Scientist: The target is the Anaphase-promoting complex subunit 4 WD40 domain-containing protein from an unclassified Endozoicomonas, possibly just one domain of it: MTASCDHTAKIHGLQVDGSWVEKAIIYHKDWLRSVTFSPDGCHLVTASSDKKAKIYGLSHNGSWVIKAIISHKRPITSATFSADGRYIVTASEDYTARITELRGSN

The starting design is an 80-residue minibinder: MSSIEIRFSLNREELRAQLRSLIRLMARIGLGPEAVLRVVSDLIREVARSDAAGLSPEEVAEIEEDARADIAEILAEESQ

How does it sit on the target?

Colleague: The structures and binding outcomes here are all computed, and none is an experimental measurement. The binder lays its first strand alongside a target strand, with backbone hydrogen bonds from binder S2, I4, I6 and F8 to target E101, I99, A97 and Y95, respectively.

Its helices cover the neighbouring surface. Binder L22, L25, M26, V39 and L43 rest against a nonpolar patch formed by target V89, A91, A97 and I99. On the second helix, binder D42 hydrogen-bonds to target S78, and binder E46 lies near another negative charge, target E93.

Scientist: What does S2H do at the start of the binder's strand?

Colleague: Predicted binding is about the same. Histidine keeps the backbone pairing with target E101 but loses serine's additional hydrogen bond to it, which suggests that bond matters little. The starting design remains the baseline.

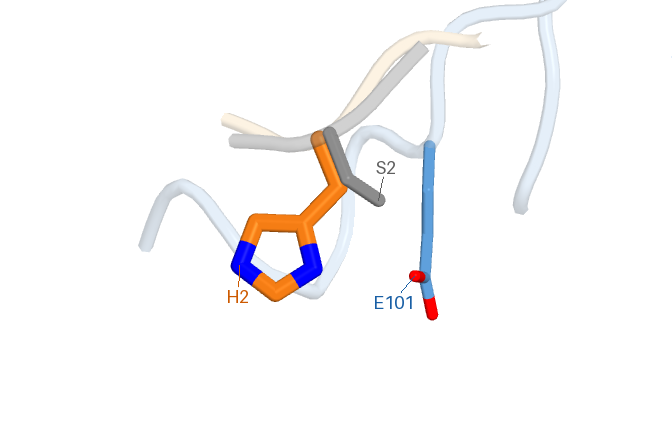
Binder mutation S2H beside target E101, with the old side chain in gray, the new one in orange and the target in blue. The close-ups each come from a single predicted structure, whose polar contacts are dashed; the text goes by what most predictions agree on, which may be fewer bonds.

Scientist: And S3Y/I29V, in the strand and first helix?

Colleague: This candidate comes out ahead in the prediction and becomes the baseline. Binder S3 hydrogen-bonds to target R98 and touches T100, whereas tyrosine lies against both. At binder position 29, the shorter valine keeps target Y87 and trades S82 for I99 in this model. Either mutation could account for the gain.

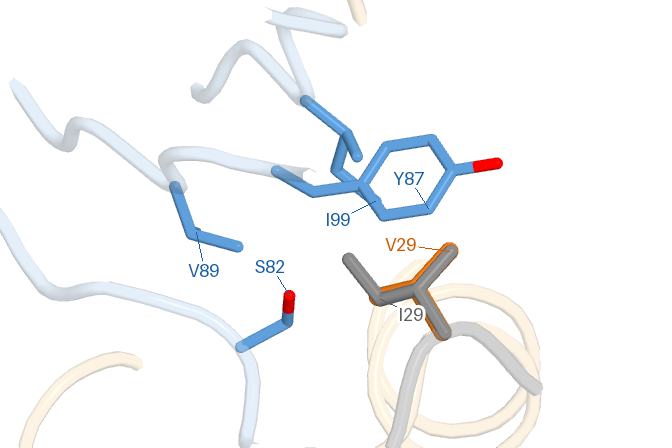
I29V with target S82, Y87, V89 and I99.

Scientist: What happens with Y3T?

Colleague: Predicted binding is weaker, so the binder keeps Y3. Threonine still touches target R98 and hydrogen-bonds to T100, while binder M1 loses contact with target A68. A broad aromatic ring probably covers this stretch better than a small polar side chain can.

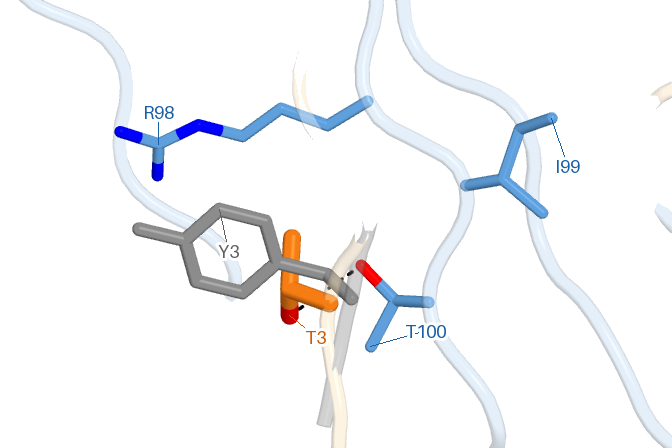
Y3T beside target R98, I99 and T100.

Scientist: How does L43F fare on the second helix?

Colleague: It gives a poorer predicted binder and is set aside. Leucine rests on target A91, but phenylalanine meets Y95 instead. Binder V39 also loses target V89, and binder D42 loses its hydrogen bond to target S78. The ring may be too bulky for the helix to sit closely.

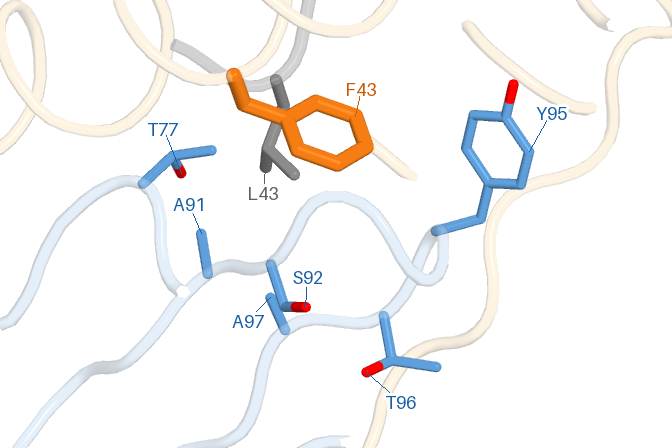
L43F among target T77, A91, S92, Y95, T96 and A97.

Scientist: What about I6V in the strand?

Colleague: The prediction is essentially unchanged, and the baseline stays. Both residues hold target A97 through a backbone hydrogen bond, which does not need isoleucine's extra carbon.

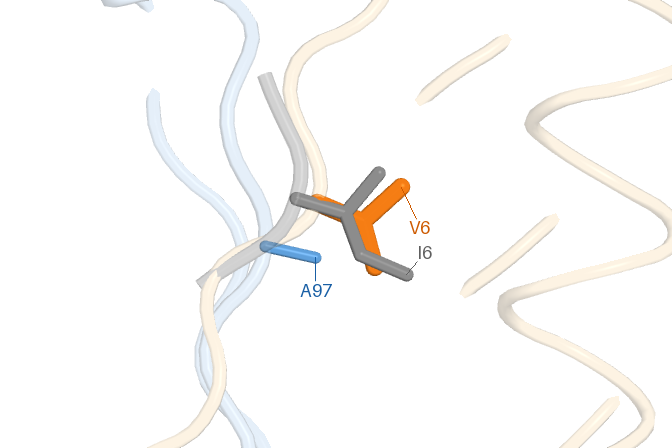
I6V opposite target A97.

Scientist: And E5R/R7V, on either side of that position?

Colleague: Predicted binding is far weaker, so neither is kept. In the baseline, binder E5 forms a salt bridge with target R98, and arginine replaces that attraction with neighbouring positive charges. Valine at binder position 7 still touches target T96 but cannot make arginine's hydrogen bond to the backbone of target D94. Both losses plausibly hurt, though their shares are unknown, and a regained hydrogen bond from binder S2 to target E101 does not make up for them.

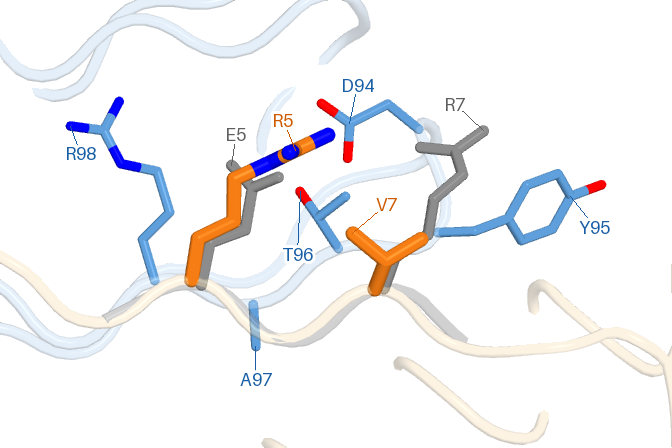
E5R/R7V along target D94, Y95, T96, A97 and R98.

Scientist: What does F8M do, in the loop after the strand?

Colleague: It makes a better predicted binder and joins the baseline. Methionine keeps the backbone bond and contact with target Y95, while giving up phenylalanine's contacts with T96 and A97. Elsewhere, target T77 gains a hydrogen bond from binder D42 and loses contact with binder E46. A flexible side chain might let the helix settle differently, but the contacts do not clearly explain the gain.

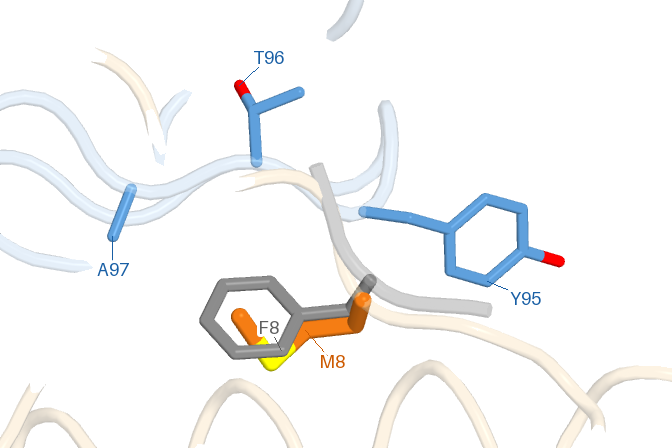
F8M next to target Y95, T96 and A97.

Scientist: How does I4V/L43E compare?

Colleague: It comes out behind in the prediction and is dropped. Binder position 4 still pairs with target I99, and binder position 43 still meets target A91. Placing a charge against a nonpolar patch is a likely cost, although the smaller valine could also contribute.

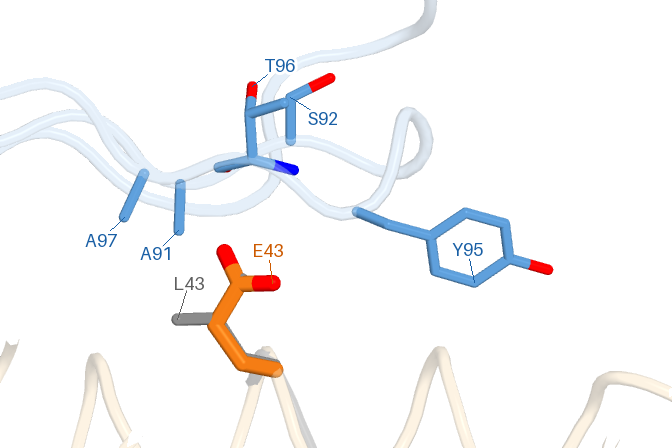
L43E with target A91, S92, Y95, T96 and A97.

Scientist: And E5Q/D42E?

Colleague: Predicted binding holds about level, leaving the baseline in place. Binder Q5 makes a hydrogen bond to target R98 in place of the salt bridge. Binder E42 only grazes target T77 and S78, where aspartate makes hydrogen bonds, and binder L22 picks up target I99. Neither the salt bridge nor those hydrogen bonds appear indispensable.

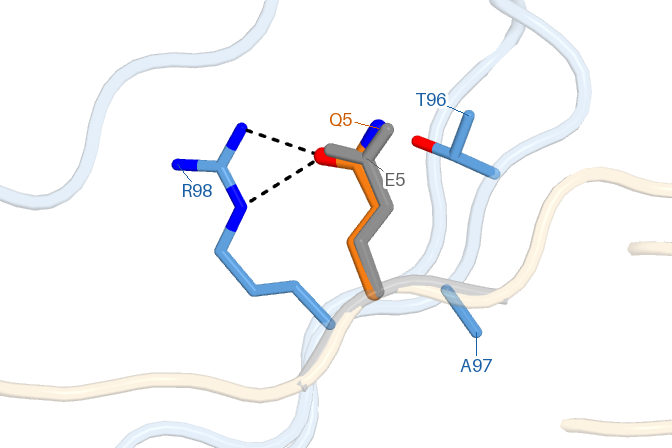
E5Q beside target T96, A97 and R98.

Scientist: What comes of Y3N/I4Y?

Colleague: This candidate is a poorer predicted binder and is not carried forward. Asparagine hardly reaches the target, losing tyrosine's close contacts with target R98 and T100. The new binder Y4 simply keeps the backbone bond to target I99, and binder D42 loses its bond to target T77. The result fits the cost of removing the ring in Y3T, but I4Y may share the blame.

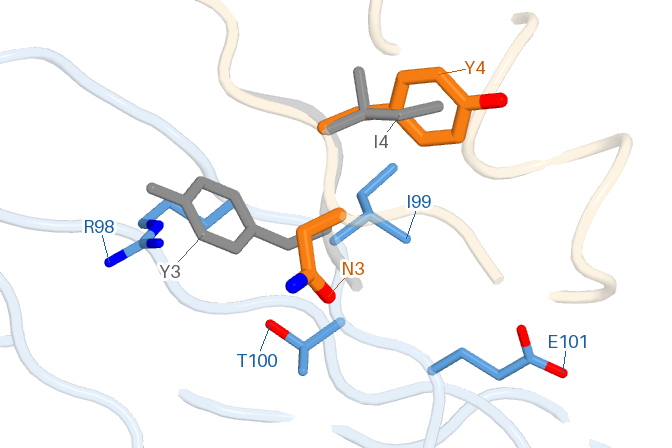
Y3N/I4Y along target R98, I99, T100 and E101.

Scientist: What about V39I/E46A, both on the second helix?

Colleague: Predicted binding is stronger, and both enter the baseline. Binder I39 reaches target A91 as well as V89. Binder A46 keeps contact with target Y95 and removes the negative charge beside target E93, which now forms a salt bridge with binder R49. Binder L43 also gains target T96. Relieved repulsion and fuller nonpolar contact are both reasonable explanations, and this candidate cannot separate them.

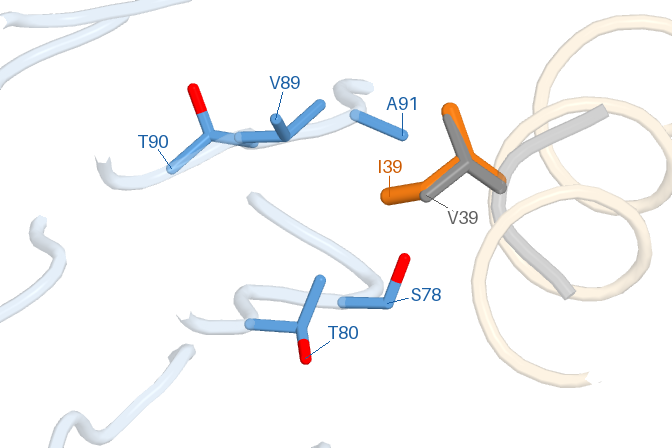
V39I among target S78, T80, V89, T90 and A91.

Scientist: How does the binder respond to I6A/I39A?

Colleague: It roughly ties in the prediction, so both isoleucines stay. Binder A6 keeps the backbone bond to target A97, while binder A39 loses target V89 and only brushes S78 and A91. Binder R7 and L31 also lose contacts. New ones may compensate, including binder A35 against target T80 and a hydrogen bond from binder R38 to the backbone of target T77.

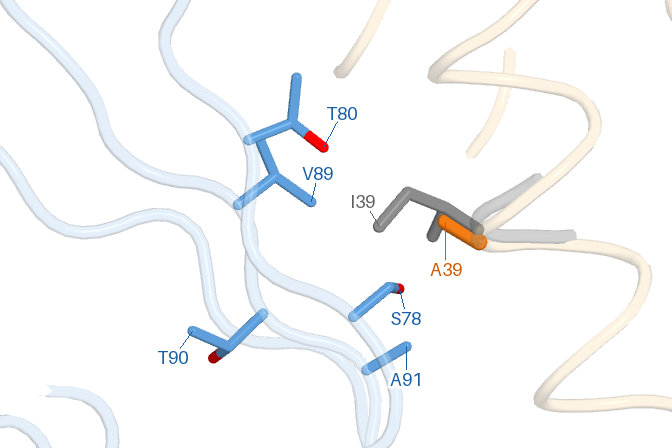
I39A with target S78, T80, V89, T90 and A91.

Scientist: And A46I?

Colleague: There is no clear change in predicted binding, and alanine stays. Isoleucine touches target S92 and E93 in addition to Y95, and the helices gain contacts with target I99 and T80, while binder L43 loses target T96. The position seems to accept a small or a larger uncharged side chain.

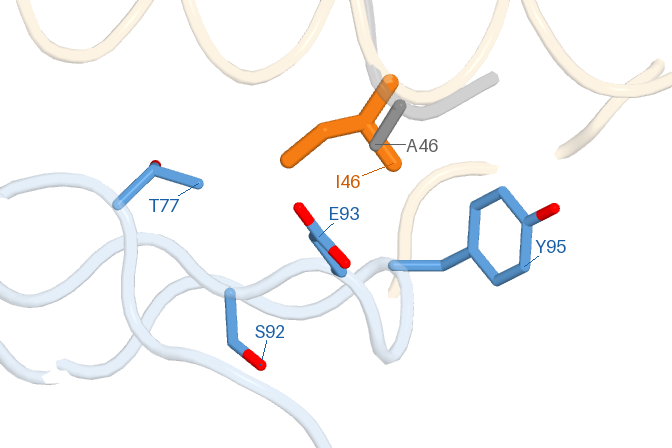
A46I near target T77, S92, E93 and Y95.

Scientist: What does I39L do?

Colleague: It gives a comparable predicted binder, so the baseline holds. Leucine adds target S78 and T90 to the contacts with V89 and A91, and the backbone bond to target A83 shifts from binder G30 to V29. Touching more of the target brings no evident benefit here.

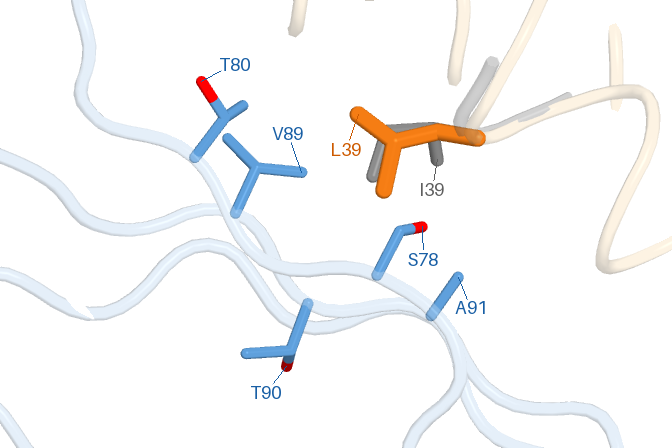
I39L against target S78, T80, V89, T90 and A91.

Scientist: How about V29A/L31V, where the first helix runs into a loop?

Colleague: The prediction is about even, and neither is adopted. Binder V29 touches target S82, Y87 and I99 in the baseline, whereas alanine makes a backbone bond to target A83. Binder V31 keeps target S82 but loses T80 and V89. Binder L22, A35 and I39 gain contacts with target I99, T80 and S78, respectively, which may offset the trimming.

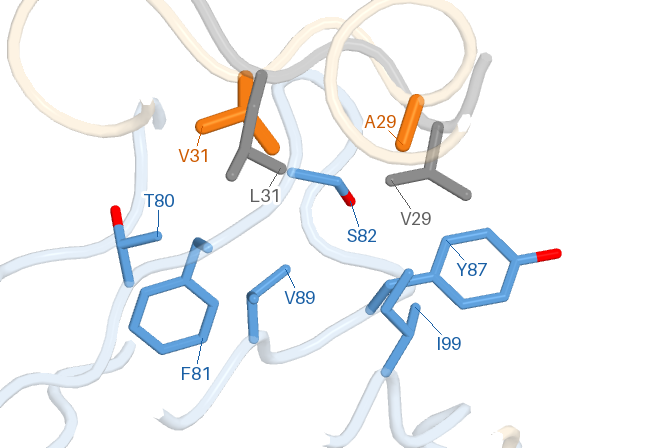
V29A/L31V with target T80, F81, S82, Y87, V89 and I99.

Scientist: What happens with I6L?

Colleague: Predicted binding stays much the same, as it does with valine, and isoleucine is retained. The backbone bond to target A97 persists with every side chain tried here, suggesting that the main chain does the work.

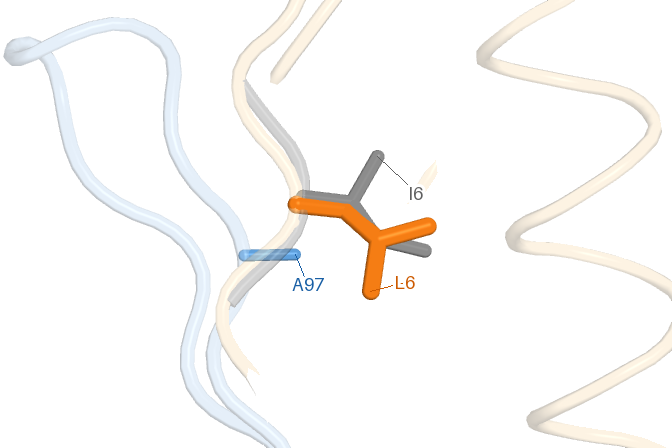
I6L opposite target A97.

Scientist: And I4W?

Colleague: It comes out about level in the prediction and is not kept. Tryptophan preserves the backbone bond to target I99 and adds contacts with target Y87 and I99, while binder E5 no longer lies against target R98. There seems to be room for a large ring, but no net reward.

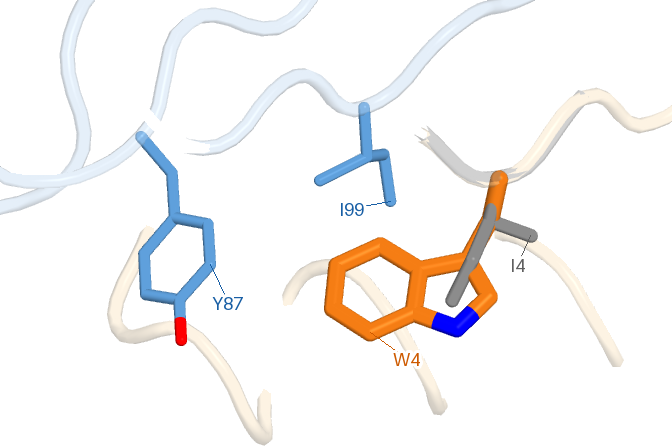
I4W beside target Y87 and I99.

Scientist: Which design is best overall?

Colleague: The one carrying S3Y/F8M/I29V/V39I/E46A. Its predicted binding is far stronger than the starting design's, and its interface is modelled with confidence. Its sequence is: MSYIEIRMSLNREELRAQLRSLIRLMARVGLGPEAVLRIVSDLIRAVARSDAAGLSPEEVAEIEEDARADIAEILAEESQ

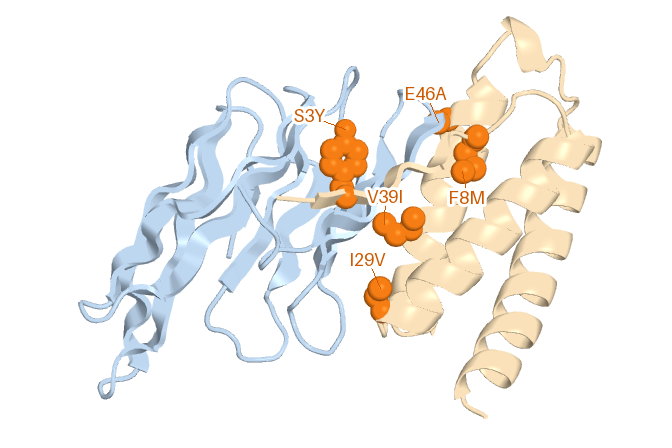
The final complex, with the target in pale blue, the binder in pale orange and the side chains that differ from the start as orange spheres.

Scientist: So what does this target want from a binder?

Colleague: The predictions favor a strand paired with the target's Y95 to E101 segment, backed by helices that cover its nonpolar patch. Binder positions 2, 4, 6 and 8 supply the backbone bonds. Positions 2, 4 and 6 each tolerate some change of side chain, while position 8 does better with methionine than phenylalanine. Between them, the favored binder residues are tyrosine at 3, against target R98 and T100, and glutamate or glutamine at 5, facing target R98. Arginine at binder position 7 can reach the backbone of target D94.

On the binder's helices, the predictions favor leucine at 43, over target A91, and an uncharged residue at 46, with binder R49 pairing with target E93. Binder positions 29, 31 and 39 accept nonpolar side chains of different sizes, and extra contacts at 39 or 46 do not by themselves improve predicted binding.

The clearest things to avoid in the binder are a small polar residue at 3 and a bulky ring at 43. A negative charge at 43 is also suspect, though it appears only alongside another mutation. The largest predicted loss comes from placing a positive charge against target R98 while also removing binder R7.